Student: One leucine on a target helix has three binder side chains gathered around it. What are these proteins?

Tutor: The target is a nucleotidyltransferase substrate binding protein from Bacteroidota, and the binder is a nanobody. Every structure and binding effect here is a model's prediction, not an experimental finding.

Student: Here is the target: MENEDIRWVQRFNNFNKALNSLGVAIEEFREDENDEIVKVGMIKFFEMTYELAWNTMKDYYENQGETGIQGSKDAIKLSFTRGLITDAQKWFDMVDSRKLSVHTYDEDTANEVAKDIVDTYYNLFIQLQTRLQLEKLSS

And the starting nanobody, numbered sequentially rather than by an antibody scheme: EVQLVESGGGLVQAGGSLRLFCAASGFTLSNYNMAWLRQAPGKRREWVALIYSNGRISYADSVKDRFTISRDNAKNTVSLQMNSLKPEDTAIYFCARLGSSTGFLWGQGTQVTVSS

Predicted starting complex, target first:
């Protein structure tokens, strides 16, 4: 029961589940990039993973006594400043892509977001996962 | 069998150096993110160094500029060069393989003791 009762660890477990689902969706998308149902499903898993990622960052720092984290940009900025993540600009680009993802009925928008998920954002989530795995082991 | 075995620990005087080794068997080490952690008696376990599968490296602030993590793909090993050792570095050092999910693998550890 050691670290499993801590709020950020519970959130991190959910992030890991969403990230695994996103990974599976990316593999399916690579097999048929013209399948709209597969593409929209992958974008949906991206949205879930994104929300869990920044909320895990927030819960992690609130567990350390931080206050004033009021959204994804705050969480990302603090995480970069404290070394939990690198590539701050790519994370901020992801914030913009998350805003665009609500417009996936527009095929050009969906294709742009899908490409960035596969080429860039999935790897950012994996890097965050690795770093938080270390923090969990360090407790 | 999949396992990690740490070696190279020992007793050293403050200011000295040691090199730790972590040998992997049953898997290709370079496909994984690998880390060194340490635990002193009565203290929390803490990470000290991380090497990603793509070669990126990160260090904890307490060991930055004194410790160097490296990987030897031909020998399937990760090592930790520890310079300018302090009594505060006394701990059991563990090598860990980080998973793509929540799974972890780590070894039995190797004792490092730094005398003043």

Tutor: That leucine is the target's Leu134, met by the binder's Trp47, Leu50 and Leu98. The site is mostly helical, with Thr86 and Asp87 on a neighbouring loop.

Student: Would swapping the binder's asparagine 54 to aspartate and phenylalanine 104 to valine make it better?

Tutor: Probably, yes. In CDR3, Phe104 lies against the target's Gln133 and Leu137, while valine keeps only Leu137. In CDR2, position 54 goes from no steady contact to grazing the target's Gln127. Neither clearly explains the gain, but this mutant becomes the working design.

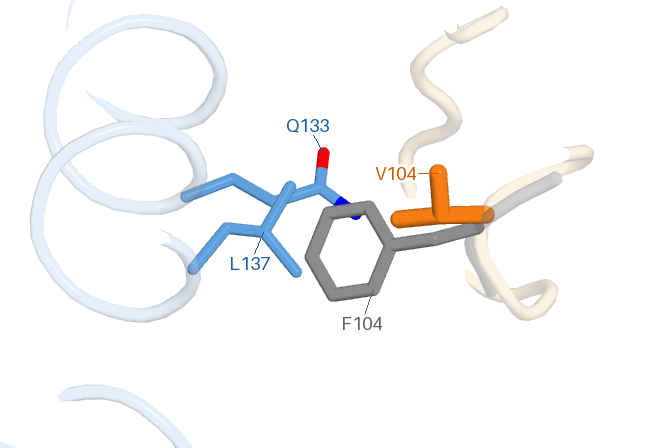
Phenylalanine 104 to valine near Gln133 and Leu137, with the old side chain gray, the new one orange and target residues blue. Dashes in these pictures mark polar contacts in a single prediction; the description keeps to bonds found in a majority of the models.

Student: Could arginine 56 to glutamate, with serine 100 to alanine, boost affinity?

Tutor: No, binding likely stays level. CDR2's Arg56 hydrogen-bonds to the target's Thr86 and Gln127 and forms a salt bridge with Asp87; glutamate only brushes Gln127. Position 100, in CDR3, loses a backbone hydrogen bond to the target's Gln129. A bond gained between the binder's Trp47 and the target's Glu135 may compensate.

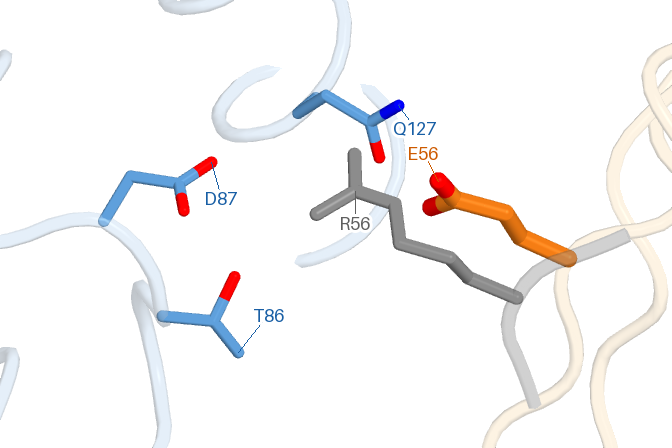
Arginine 56 to glutamate near the target's Thr86, Asp87 and Gln127.

Student: Claim: arginine 56 to lysine beats the working design. Agree or disagree?

Tutor: Agree, it is predicted to bind better, and we keep it. Lysine retains the Asp87 salt bridge, though it loses arginine's hydrogen bonds and sits near the target's positive Lys90. The benefit may be indirect: the binder's Ala35 now meets Leu134, Trp47 bonds to Glu135, and Asp54 bonds to Gln127.

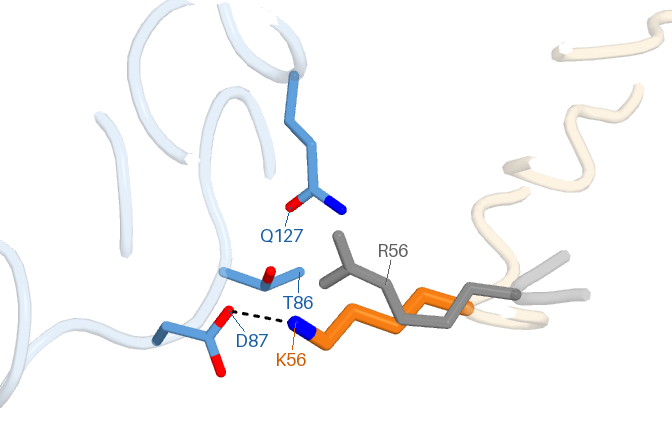
Arginine 56 to lysine beside the target's Thr86, Asp87 and Gln127.

Student: Is tyrosine 52 to leucine an improvement?

Tutor: No, a predicted regression. CDR2's Tyr52 rests on the target's Gln127 and Thr130 and hydrogen-bonds to the Gln127 backbone. Leucine, shorter and without a hydroxyl, keeps only Thr130. Asp54 loses its bond too, so the tyrosine may steady its neighbours.

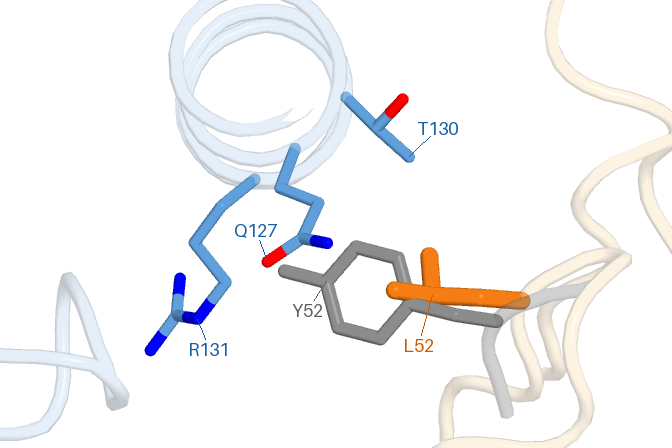
Tyrosine 52 to leucine by the target's Gln127, Thr130 and Arg131.

Student: Would threonine 102 to alanine help?

Tutor: Probably not; binding looks unchanged. Neither side chain makes steady contact from this CDR3 position in the current pose, so threonine stays.

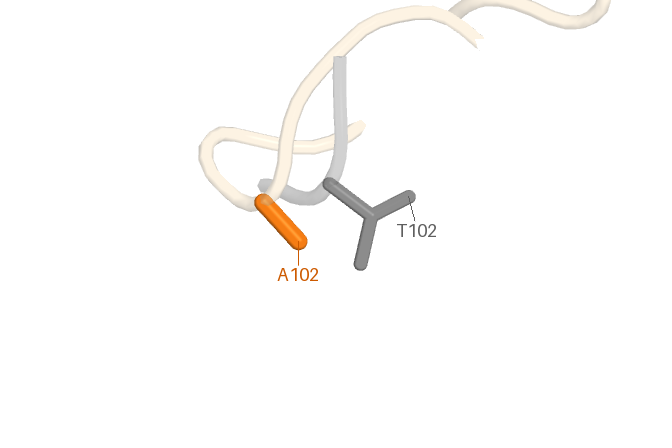
Threonine 102 to alanine, with no target residue close enough to draw.

Student: Could alanine 35 to isoleucine, plus serine 100 to asparagine, strengthen binding?

Tutor: No, it likely weakens it greatly, and the complex can no longer be modelled with confidence. CDR1's Ala35 sits against Leu134, whereas Ser100 only skims Gln129. A branched isoleucine might crowd that leucine, but the swaps can't be separated.

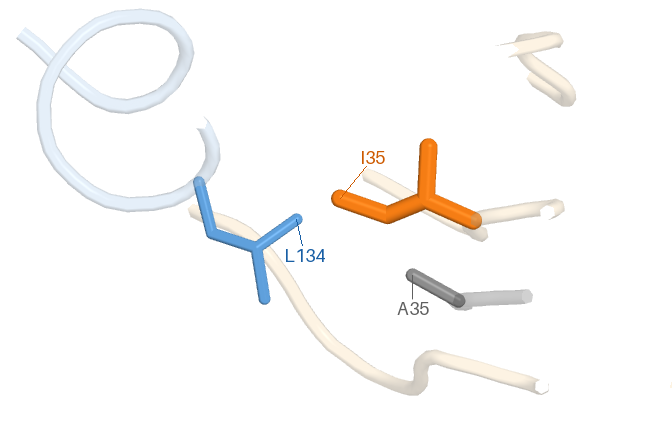
Alanine 35 to isoleucine next to the target's Leu134.

Student: Suppose I claim that aspartate 54 to tryptophan, with serine 100 to proline, binds better.

Tutor: The prediction agrees, and both carry forward. Tryptophan trades the Gln127 hydrogen bond for broad contact with the target's Asn123, Ile126 and Gln127, and Lys56 now bonds to Gln127. Proline lightly touches the target's Asn16 and Gln129 and may stiffen CDR3. Either swap could be responsible.

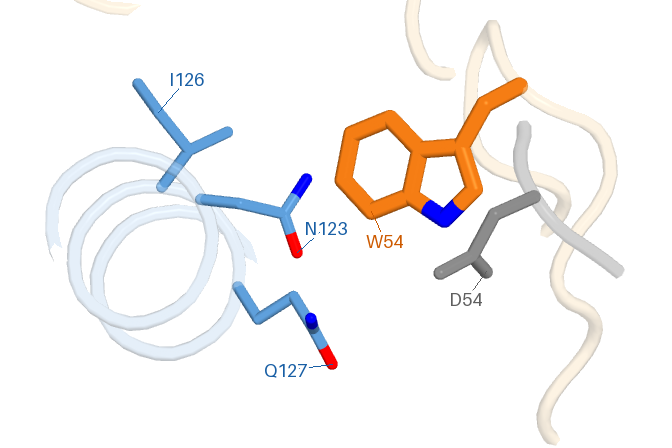
Aspartate 54 to tryptophan by the target's Asn123, Ile126 and Gln127.

Student: Does tryptophan 54 to aspartate, with serine 58 to asparagine, improve on that?

Tutor: Yes, a predicted improvement, giving a new working design. Aspartate gives up the ring's packing and recovers the Gln127 bond. CDR2's Asn58 grazes the target's Gly83, Thr86 and Arg131, where serine had no steady contact. The binder's Thr102 also reaches Asn16 and bonds to Gln133 through its backbone. So the tryptophan seems dispensable.

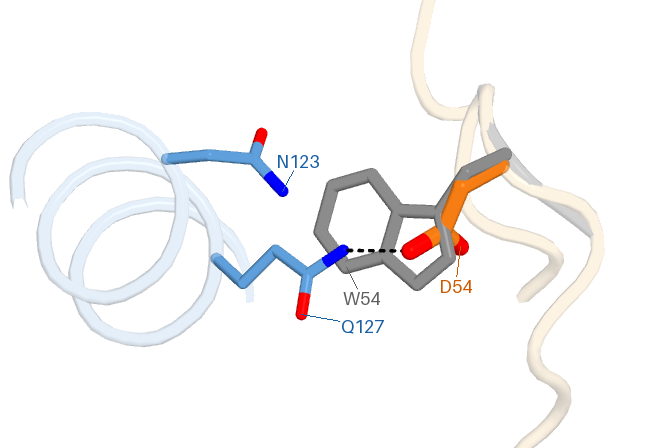
Tryptophan 54 to aspartate near the target's Asn123 and Gln127, with the old binder laid onto the new pose.

Student: Would leucine 98 to isoleucine and serine 101 to valine make a better binder?

Tutor: Probably not; it looks about the same. In CDR3, isoleucine keeps leucine's contacts with Thr130 and Leu134 and adds Gln133, while position 101 only skims Gln129 either way. Similar bulk seems to serve equally at 98.

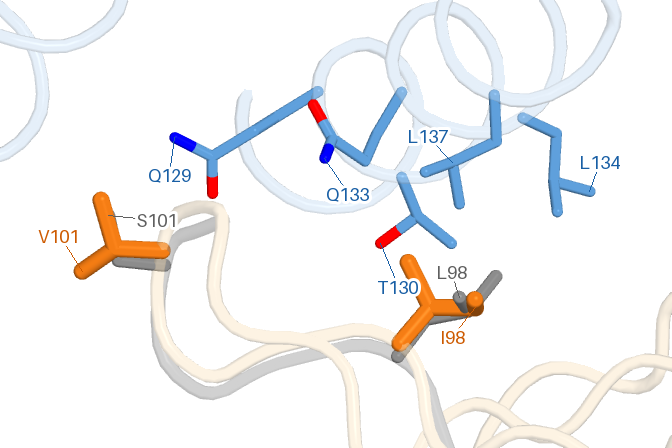
Leucine 98 to isoleucine and serine 101 to valine along the target's Gln129, Thr130, Gln133 and Leu134.

Student: Could threonine 102 to glutamate raise affinity?

Tutor: No, it likely lowers it sharply. Thr102 now nestles against the target's Asn16, Gln129 and Gln133, and glutamate loses all of that, including the backbone bond. A longer, charged side chain presumably fits poorly there. Alanine's neutral result dates from before these contacts formed.

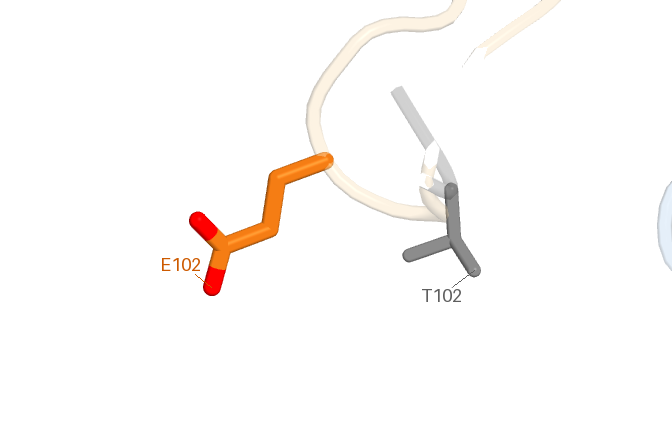
Threonine 102 to glutamate, with the old binder laid onto the new pose and no target residue close enough to draw.

Student: Claim: tyrosine 52 to serine binds better. Do you agree?

Tutor: I disagree; it is predicted to be far worse. Serine has a hydroxyl but loses tyrosine's hold on Gln127 and Thr130, presumably for lack of reach. The binder's Asp54, Leu98 and Thr102 shed contacts too.

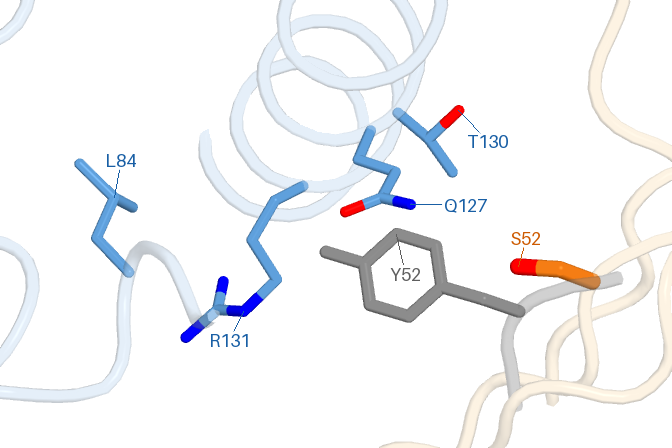
Tyrosine 52 to serine near the target's Leu84, Gln127, Thr130 and Arg131.

Student: Is leucine 50 to isoleucine, with tyrosine 52 to phenylalanine, a step forward?

Tutor: No, a large predicted step back. In CDR2, Leu50 spans Thr130 and Leu134, but isoleucine touches only Leu134. Phenylalanine keeps Thr130 and loses Gln127, hydrogen bond included. That fits a need for both ring and hydroxyl, though isoleucine may share the blame.

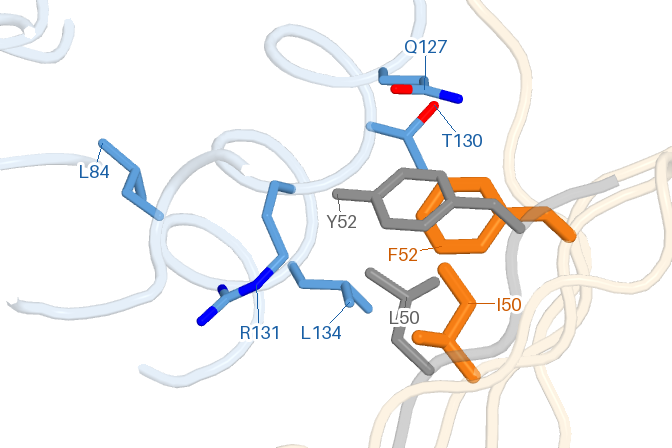
Leucine 50 to isoleucine and tyrosine 52 to phenylalanine by the target's Gln127, Thr130 and Leu134.

Student: Would leucine 98 to tryptophan do better?

Tutor: Probably not; it looks worse. Tryptophan adds Gln133 and Leu137 to leucine's contacts, but the binder's Tyr52 loses its Gln127 bond and Thr130 contact, and Arg45 loses its bond to the Leu137 backbone. The bulky ring may push these anchors out of place.

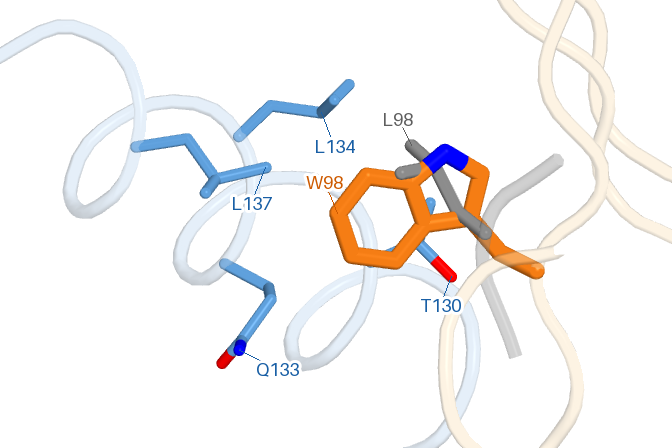
Leucine 98 to tryptophan against the target's Thr130, Gln133, Leu134 and Leu137.

Student: Could leucine 29 to alanine, leucine 98 to valine and serine 101 to glycine boost binding?

Tutor: Yes, they likely do, and all three join the working design. Valine keeps Thr130 and exchanges Leu134 for Gln133. Position 29, in CDR1, has no steady contact before or after, and 101 still just skims Gln129. Smaller residues may let the loops settle, but the contacts don't show why.

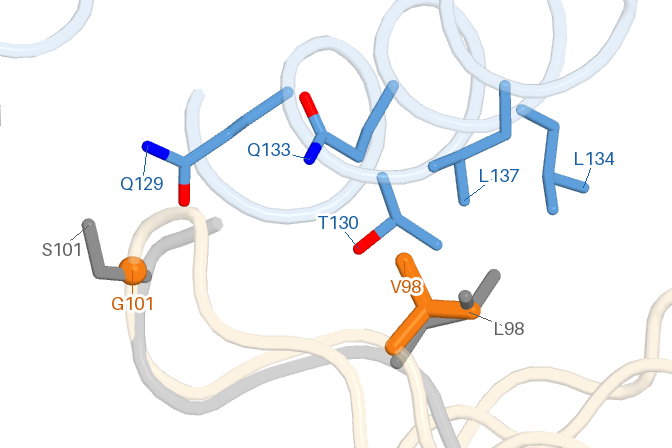
Leucine 98 to valine and serine 101 to glycine along the target's Gln129, Thr130, Gln133 and Leu134.

Student: Claim: lysine 56 to glutamate, with asparagine 58 to valine, binds better. Your view?

Tutor: I disagree; it is predicted to be about equal. Glutamate only brushes Thr86, giving up the Asp87 salt bridge but also the repulsion from Lys90, which may cancel out. Valine grazes the same residues as asparagine.

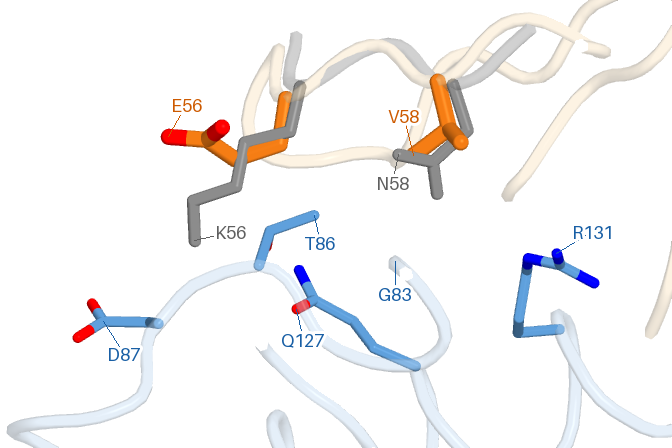
Lysine 56 to glutamate and asparagine 58 to valine near the target's Gly83, Thr86, Asp87 and Arg131.

Student: Do lysine 56 to tyrosine, glycine 101 to threonine and threonine 102 to asparagine improve binding?

Tutor: No, the prediction is a large regression. Tyrosine loses the salt bridge and finds no steady partner, while Thr101 skims Gln129 as glycine does. Asn102 gains a hydrogen bond to Asn16 but loses the backbone bond to Gln133. Since glutamate also does without the salt bridge, I suspect CDR3, though no swap is isolated.

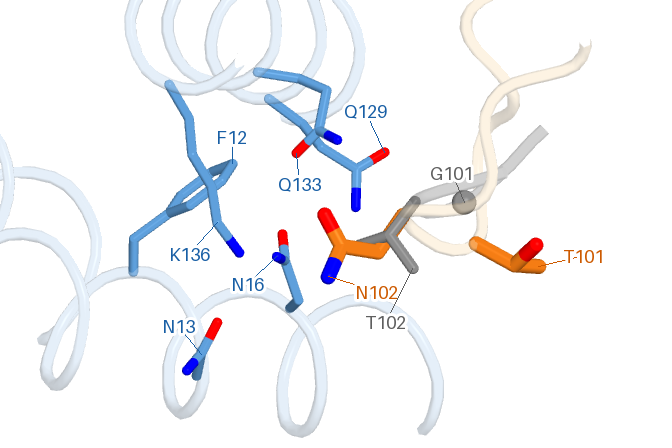
Glycine 101 to threonine and threonine 102 to asparagine near the target's Asn16, Gln129 and Gln133.

Student: Which design comes out best?

Tutor: The mutant that introduces Ala29, Val98 and Gly101, which also carries Asp54, Lys56, Asn58, Pro100 and Val104. It has a confidently modelled interface and is predicted to bind far better than the start.

Its sequence is: EVQLVESGGGLVQAGGSLRLFCAASGFTASNYNMAWLRQAPGKRREWVALIYSDGKINYADSVKDRFTISRDNAKNTVSLQMNSLKPEDTAIYFCARVGPGTGVLWGQGTQVTVSS

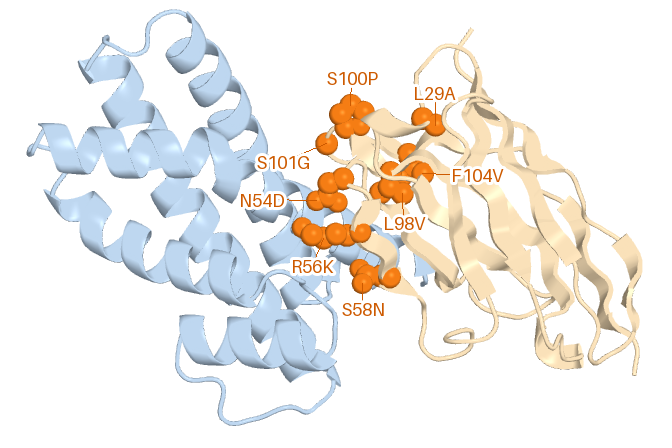
The final complex, with the target pale blue, the binder pale orange and side chains that differ from the start as orange spheres.

Student: So what does this target want from a binder?

Tutor: The predictions favor a snug, largely nonpolar surface along its helix. The binder's Ala35, Leu37, Trp47 and Leu50 surround the target's Leu134, while Val104 and Trp106 cover Leu137. Hydrogen bonds from the binder's Asn33, Arg45 and Trp47 pin that surface down, although these go untested.

The clearest preference is tyrosine at 52, lying on Thr130 and bonding to the Gln127 backbone, with Asp54 alongside. The predictions also favor a modest aliphatic residue at 98, threonine at 102 and lysine over arginine at 56, though its salt bridge seems optional. Avoid replacing Tyr52, putting tryptophan at 98 or glutamate at 102, and, more tentatively, enlarging Ala35.